Side-chain swaps in a minibinder against dTTP/UTP pyrophosphatase

The starting design is an 89-residue minibinder that lies edge to edge with a strand of its target, the dTTP/UTP pyrophosphatase of Acetoanaerobium, whose sequence here may cover only one domain. Every structure and binding outcome below comes from computation, with nothing measured in the laboratory.

Target sequence: MDIILASASPRRKDILDIFNKDYIIKIPCADETINSKFHPAINAMHIAYLKTKNILDNNPKATIISADTVVTVGDKIFGKPNSAKDAFDMLTQLSGKKHSVITGFCIANSEKNIIYTDYVKTDVTFRNISKKSIESYLSSNEYVDKAGAYAIQGKASVFIDKIEGDYFNIVGLPISEINKVLTELFSYNLI

Starting binder sequence: MKRVKSFRLDAGTLEVVLEDGAITLTLERDGRIRSLTRLLDNGEPSEDDLQEVATAFARIFARNEGVDRERLRAQLLARLREASPEFRQ

Predicted structure:
């Protein structure tokens, strides 16, 4: 079975690479606009679905995997930062607080007539982070293209007090839940 | 055209949507939402489509939620059949 990761994210590629299975990357073109009227999980699921649909029609025999990650505190959604200033403001707002990382994912195969959409939520608590520490982190450019302006697998690891849920979900691909769906609905196992 | 029906199941609140030649099941339980879409060959759900989507959804959902898979499948199928005549209008 041919697997396509419909993602531009190097982090999602790195996670999938753990399993040493053949797959193809195709970069989707989809509207990633957040609608604040909908719950963060619905936004993430819908965007993942749009990414999958963008790739699915031209790849009818492949199993397409897509994802979209958002970071939330209460009703506020933190996407990817537009600038270092935006990243600074995001990390300041996350400092000393519990936030949720929600990754919507979509797995589809046209030949099997299945599109499955779901999400995974992980709670992360940051320590209180000094302005100096934020500035030092931003100088690394690790924040670029990351929801909430941080990468937990890198230097932002020193900001973490507690994780409640799936670590790989925070990185951007809830691979445990994804493999469960692959096994149950797509007759495929990463291991 | 989008057509929507909602049902209360033992396992949660089921929404059935027929739109753009596909049938989508969305189940909400304890704040968790899962969605499965089956593509329809002719834009209308056949009995085979209803059985396939009910079976697939029950397989993944029952294992995760500790519910009886065959009972869930039967409940899903019953509600899909109940909704199906209205989707043909």
């Amino acid at each position: 079975m041919d697997i396509i990761l419909a993602s531009a994210s190097p982090r999602r590629k790195d996670i999938l690479d753990i399993f040493n299975k053949d797959y193809i990357i195709k970069i989707p073109c989809a509207d990633e606009t957040i609608n604040s009227k909908f719950h963060p999980a619905i936004n993430a699921m819908h965007i993942a679905y749009l990414k999958t649909k963008n790739i699915l029609d031209n790849n009818p025999k492949a199993t397409i995997i897509s994802a979209d990650t958002v970071v939330t505190v209460g009703d506020k959604i933190f996407g990817k930062p537009n600038s270092a200033k935006d990243a600074f403001d995001m990390l300041t707002q996350l400092s000393g607080k519990k936030h949720s990382v929600i990754t919507g994912f979509c797995i589809a195969n046209s030949e099997k007539n299945i599109i499955y959409t779901d999400y995974v939520k992980t709670d992360v608590t940051f320590r209180n982070i000094s302005k100096k520490s934020i500035e030092s982190y931003l100088s690394s450019n690790e924040y670029v293209d990351k929801a909430g302006a941080y990468a937990i697998q890198g230097k932002a690891s020193v900001f973490i007090d507690k994780i409640e849920g799936d670590y790989f979900n925070i990185v951007g691909l809830p691979i445990s839940e994804i493999n469960k769906v692959l096994t149950e609905l797509f007759s495929y196992n990463l291991i | 055209m989008k057509r929507v029906k909602s049902f209360r199941l033992d396992a949660g609140t089921l929404e059935v949507v027929l739109e753009d030649g596909a049938i989508t099941l969305t189940l909400e339980r304890d704040g968790r939402i899962r969605s499965l879409t089956r593509l329809l060959d002719n834009g209308e759900p056949s009995e085979d489509d209803l059985q396939e989507v009910a079976t697939a959804f029950a397989r993944i959902f029952a294992r995760n939620e500790g519910v009886d898979r065959e009972r869930l499948r039967a409940q899903l199928l019953a509600r899909l059949r109940e909704a199906s005549p209205e989707f043909r209008q």

The binder's fourth strand pairs with the target strand through backbone hydrogen bonds, joining binder S35, T37 and L39 to target T117, I115 and N113, respectively. Along this strand, binder R32 and R34 form salt bridges with target D118, binder I33 rests on target I42, and binder L36 rests on target Y116. The binder's first helix meets a target helix, placing I60 against target Y116, K180, V181, E184 and L185. On the same binder helix, R59 and R63 engage target E184, and N64 hydrogen-bonds to target E177 and K180.

Each step makes one or more swaps in the baseline, meaning the best design so far, and is judged against it. The starting design is the first baseline.

Step 1. The N64→D variant of the binder gains predicted affinity. In the first helix, asparagine hydrogen-bonds to target E177 and K180. Aspartate is nearly the same shape but negatively charged, and it packs against K180 and forms a salt bridge with it. It also sits close to the like charge of E177, so the new attraction presumably outweighs that repulsion. D64 enters the baseline.

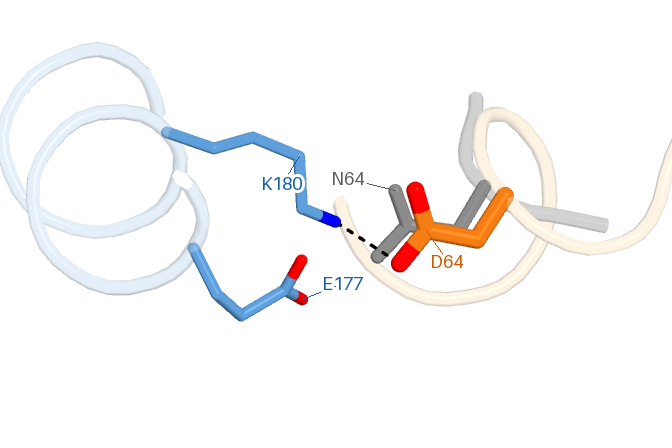
Binder swap N64→D beside target E177 and K180, with the old side chain in gray, the new one in orange and target residues in blue. In every panel, a dashed line is a polar contact in that particular model; the text follows the consensus of the predictions, so the two can differ.

Step 2. With D64→L, modelled binding is stronger than that of the baseline. Leucine gives up the salt bridge to target K180 but still packs against that residue, whose long aliphatic stem suits a nonpolar neighbor. The like-charge pairing with target E177 disappears, and binder R34 gains a salt bridge to E177. A reasonable reading of both swaps at this position is that the charge pair with K180 helps, but nonpolar contact without an acid beside E177 helps more. L64 is carried forward.

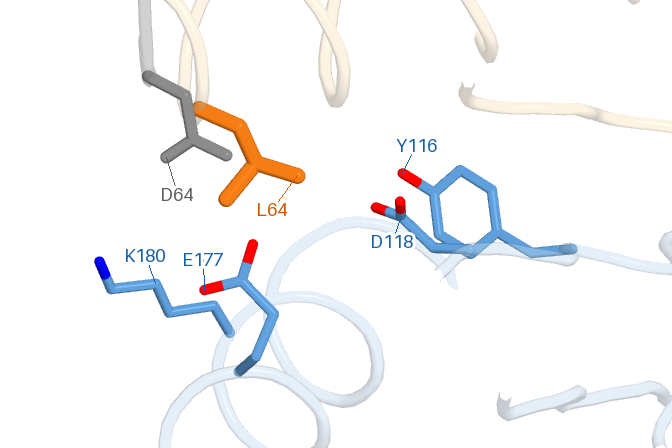
Binder swap D64→L, shown with target Y116, D118, E177 and K180.

Step 3. Predicted binding after R32→V is greatly reduced. In the baseline, this arginine at the start of the fourth strand forms salt bridges with target D118 and E177, lies against target Y119 and hydrogen-bonds to its backbone. The variant has no reliable modelled pose, so its contacts cannot be described. Valine is short and uncharged, and probably cannot replace the arginine's reach into this acidic patch. The baseline keeps R32.

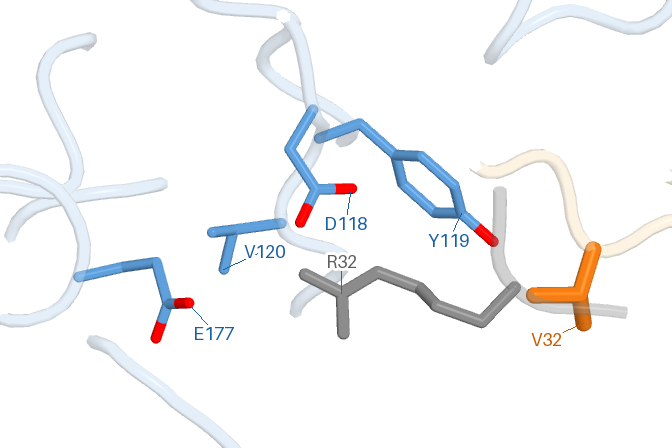
Binder swap R32→V, shown with target D118, Y119, V120 and E177.

Step 4. L39→F, compared with the baseline, is expected to produce much looser binding. At the other end of the paired strand, the leucine packs against target S110 and N113 and makes a backbone hydrogen bond with N113. The phenylalanine variant cannot be placed on the target with confidence. A side-chain swap leaves the backbone's bonding groups intact, so the trouble may be a rigid ring too bulky for the space where the strands meet. L39 stays.

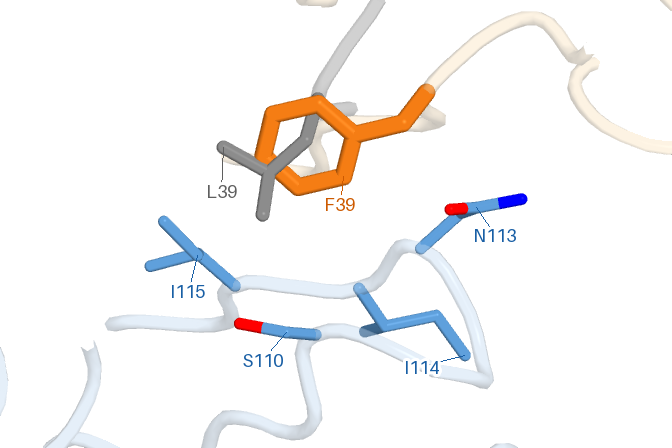
Binder swap L39→F, shown with target S110, N113, I114 and I115.

Step 5. For R34→T, the affinity prediction points sharply down. This fourth-strand arginine packs on target D118 and forms salt bridges with D118 and E177, while the threonine variant settles into no trustworthy pose. Threonine generally suits a strand, but it has neither the length nor the positive charge to engage those acids, which likely accounts for the loss. R34 is retained.

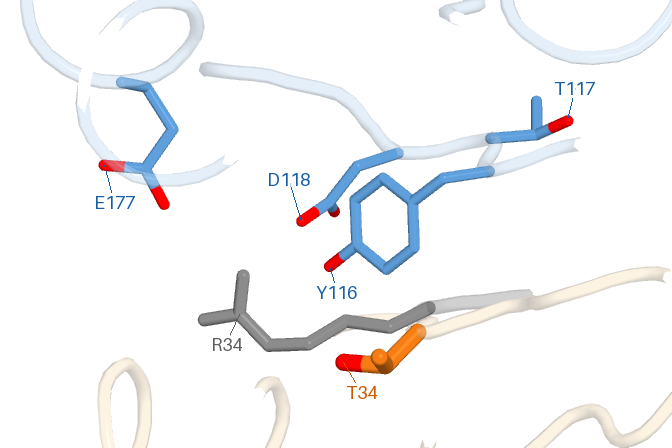
Binder swap R34→T, with the variant laid onto the earlier design's pose beside target Y116, T117, D118 and E177.

Step 6. The variant carrying both R38→Y and I60→V gains a great deal of predicted affinity. In the fourth strand, tyrosine packs on target N113, as the arginine does. In the first helix, valine keeps the isoleucine's contacts with target Y116, V181, E184 and L185. Elsewhere, binder T37 stops packing on target I115, and binder L39 on target S110.

These contacts do not explain the gain. Tyrosine offers a flat, uncharged surface and favors strands, and the smaller valine might let the helix settle more comfortably, but neither swap is tested alone, so neither can take the credit. Y38 and V60 join the baseline together.

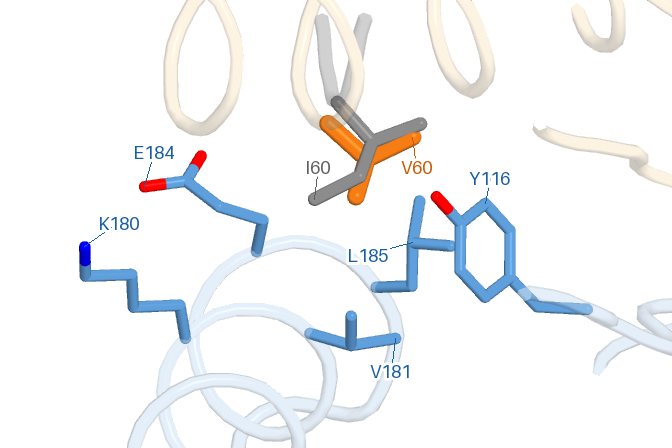
Binder swap I60→V, shown with target Y116, K180, V181, E184 and L185.

Step 7. With A22→E, modelled binding is far weaker than that of the baseline. The alanine, in the binder's third strand, has no lasting contact with the target, whereas glutamate forms a salt bridge with target K53. The packing of binder T37 on target I115 and of binder L39 on target S110 also returns. However, binder R32 loses its salt bridge to target E177, and binder L36 loses contact with target L185. The new charge pair may draw the binder into a slightly different seating at the expense of more useful contacts. The swap is dropped.

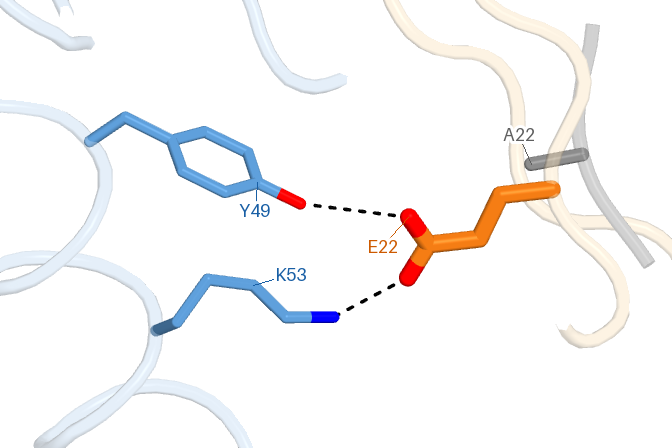
Binder swap A22→E, shown with target Y49 and K53.

Step 8. Predicted binding after G21→R and S35→Q together is greatly reduced. Binder position 21 lies in a loop and makes no steady target contact as either residue. Position 35, in the fourth strand, keeps its backbone hydrogen bond to target T117. The contacts therefore offer no explanation. The loop may need glycine's flexibility, or glutamine may be too long for its place in the paired strand, and this variant cannot separate the two. Neither swap is kept.

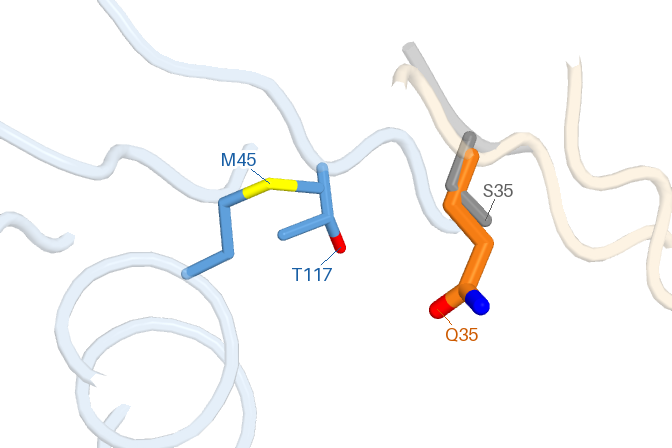
Binder swap S35→Q, shown with target M45 and T117.

Step 9. S6→T, compared with the baseline, is expected to produce looser binding. The position is in the binder's first strand, and neither serine nor threonine makes a persistent contact with the target. Any effect of the added methyl group is presumably indirect, and the interface does not reveal it. S6 remains.

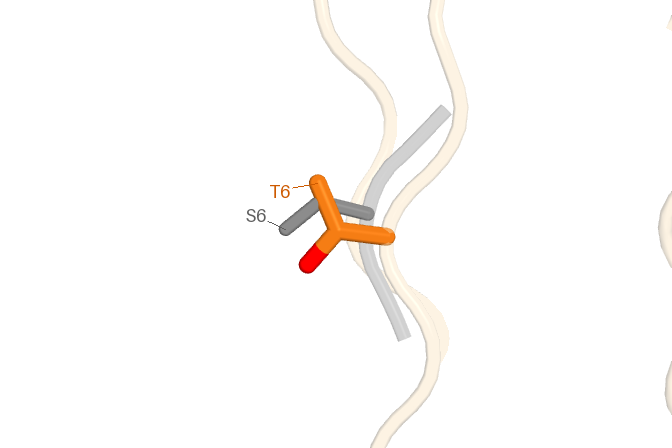
Binder swap S6→T, with no target residue near enough to be drawn.

Step 10. For L72→A, the affinity prediction falls steeply. Neither residue at this position in the binder's second helix contacts the target steadily, yet the interface changes. Binder R32 and R34 lose their salt bridges to target E177 and binder L36 leaves target L185, while binder R69 gains a salt bridge to target E184. The leucine may support the binder's own packing, so that trimming it shifts the parts that face the target. The baseline keeps L72.

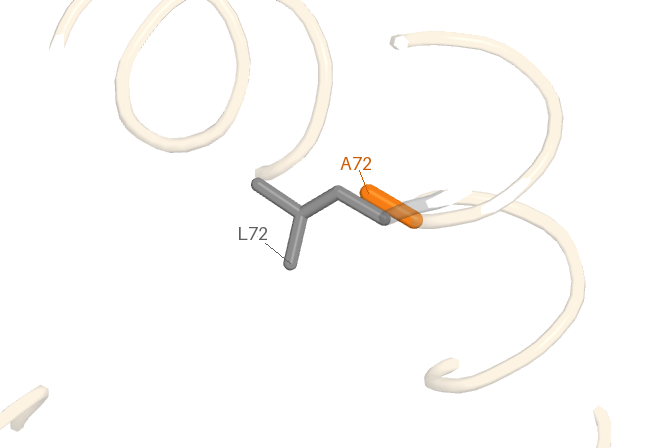
Binder swap L72→A, with no target residue in range of the close-up.

Step 11. The variant combining S35→Q and T55→S loses much of its predicted affinity. Glutamine again preserves the backbone hydrogen bond to target T117, and position 55, in the first helix, has no steady target contact before or after. Binder I33 loses its packing on target M45, and binder R59 its salt bridge with target E184. Q35 is shared with the similarly poor variant of step 8, which casts suspicion on it, but it is never tested by itself. Both swaps are set aside.

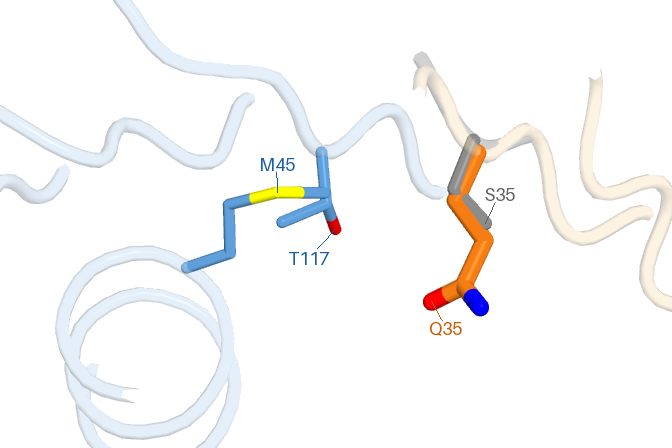
Binder swap S35→Q, drawn alongside target M45 and T117.

Step 12. With R34→L, modelled binding is much weaker than that of the baseline. The arginine's salt bridges to target D118 and E177 are gone, and leucine only grazes target M45, Y116, T117 and D118. Nearby, binder R32 loses its hold on target Y119 and E177, a loss that new packing of binder R59 on target E184 does not appear to offset. Since polar threonine and nonpolar leucine both fare badly here, the position seems to need a long, positive side chain, which may also help hold R32 in place. R34 stays.

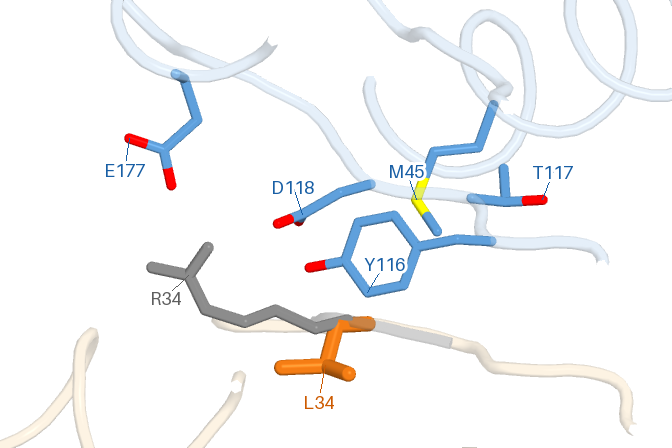
Binder swap R34→L, shown with target M45, Y116, T117, D118 and E177.

Step 13. Predicted binding after R71→K is essentially unchanged. The swap preserves a long, positive side chain in the binder's second helix, and neither residue has a steady target contact, which is consistent with the neutral result. With no gain, the baseline keeps R71.

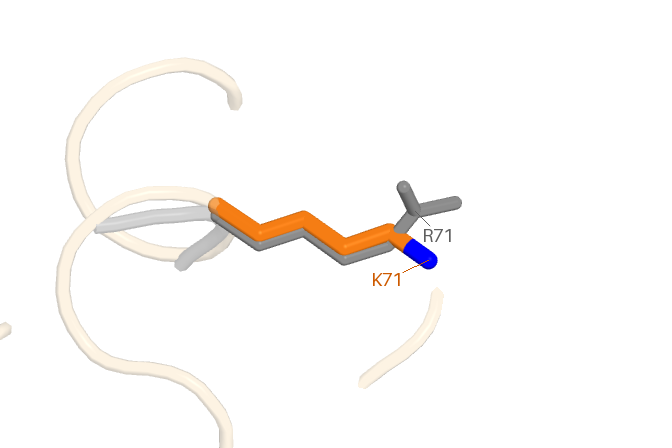
Binder swap R71→K, with no target residue close enough to appear.

Step 14. L36→I, compared with the baseline, is expected to produce about equivalent binding. From the middle of the fourth strand, leucine packs against target I114, Y116 and L185. Isoleucine keeps I114 and Y116 but not L185. Binder F57 gains contact with Y116, and binder I33 loses contact with target I42. This hydrophobic patch apparently accepts either branching pattern in an aliphatic side chain of this size. L36 is retained.

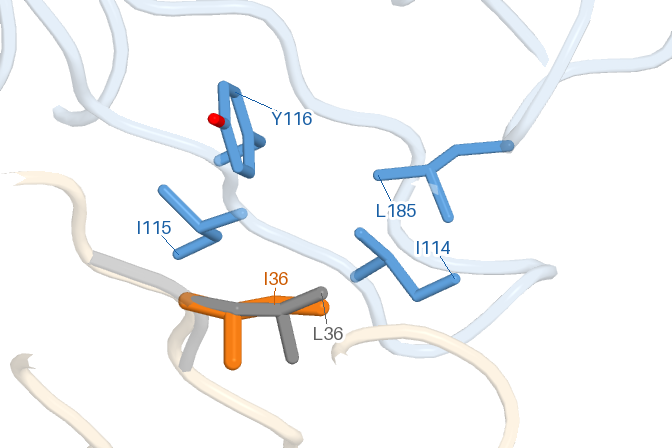
Binder swap L36→I, shown with target I114, I115, Y116 and L185.

Step 15. For D30→N, the affinity prediction stays about level. This loop residue, just ahead of the fourth strand, has no lasting target contact in either form, so its charge seems to matter little. Binder R59 picks up packing on target E184 without evident benefit. The swap is not adopted.

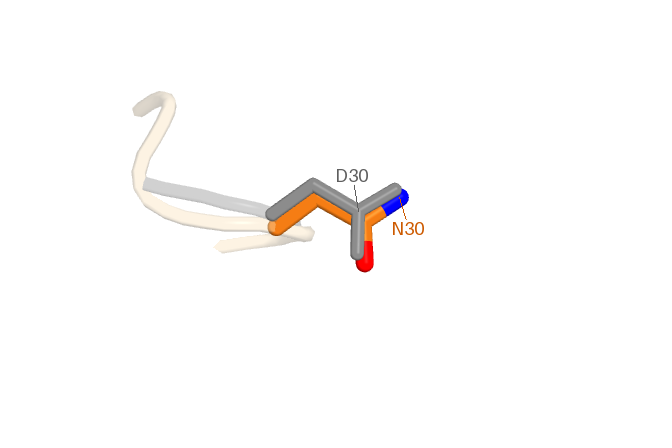
Binder swap D30→N, with no target residue near enough to be shown.

Step 16. The L36→Y variant suffers a large loss of predicted affinity. Where leucine fits against target I114, Y116 and L185, tyrosine leaves the complex without a dependable pose. Given that isoleucine is tolerated, the likely problem is the larger ring, or its polar hydroxyl, in a snug nonpolar space. The baseline keeps L36.

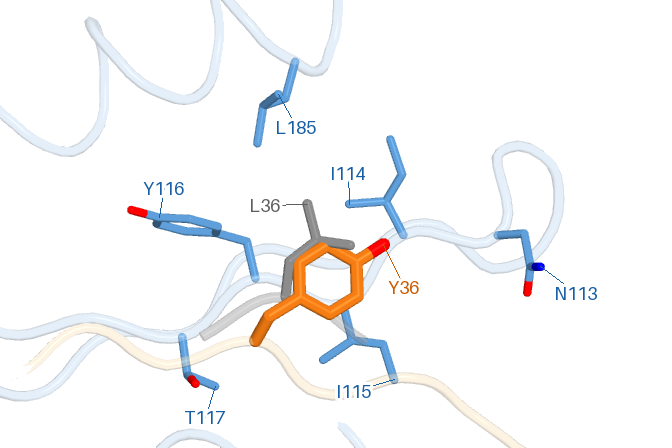
Binder swap L36→Y, shown with target N113, I114, I115, Y116, T117 and L185.

The best design overall is the one from step 6, which differs from the start by R38→Y, I60→V and N64→L. Its interface is modelled with confidence, and it is predicted to bind far better than the starting design.

Final binder sequence: MKRVKSFRLDAGTLEVVLEDGAITLTLERDGRIRSLTYLLDNGEPSEDDLQEVATAFARVFARLEGVDRERLRAQLLARLREASPEFRQ

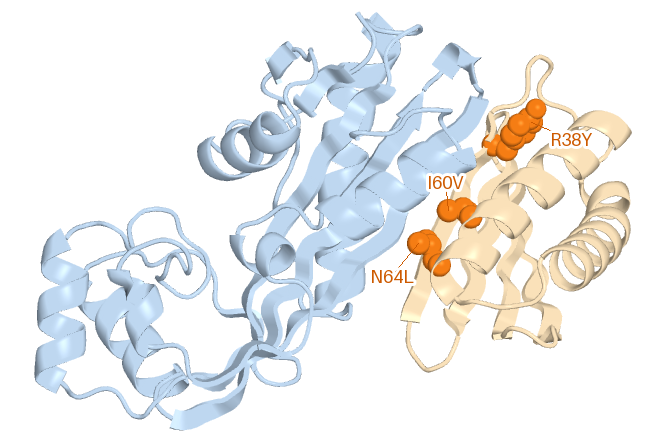
The whole final complex, with the target in pale blue, the binder in pale orange and the side chains that differ from the start as orange spheres.

Against this target, the predictions favor a binder strand whose backbone pairs with target N113, I115 and T117, with arginines at binder positions 32 and 34 reaching the acids D118 and E177. They favor a medium aliphatic side chain at binder 36, against target I114 and Y116, and leucine over phenylalanine at 39. On the binder helix, nonpolar leucine at 64 is preferred to asparagine or aspartate beside target E177 and K180. V60, against the target's Y116, V181 and L185, is favored in combination with Y38 on the strand. Binder I33 covers target I42, M45 and Y119, and binder R59 and R63 pair with target E184, although these positions are never varied.

The predictions disfavor shorter, uncharged residues at binder 32 or 34, aromatic rings at 36 or 39, and glutamate at 22 despite its added salt bridge. Glutamine at 35 is suspect, though not isolated. They also favor keeping binder S6 and L72, where swaps lower predicted affinity even though neither residue steadily touches the target.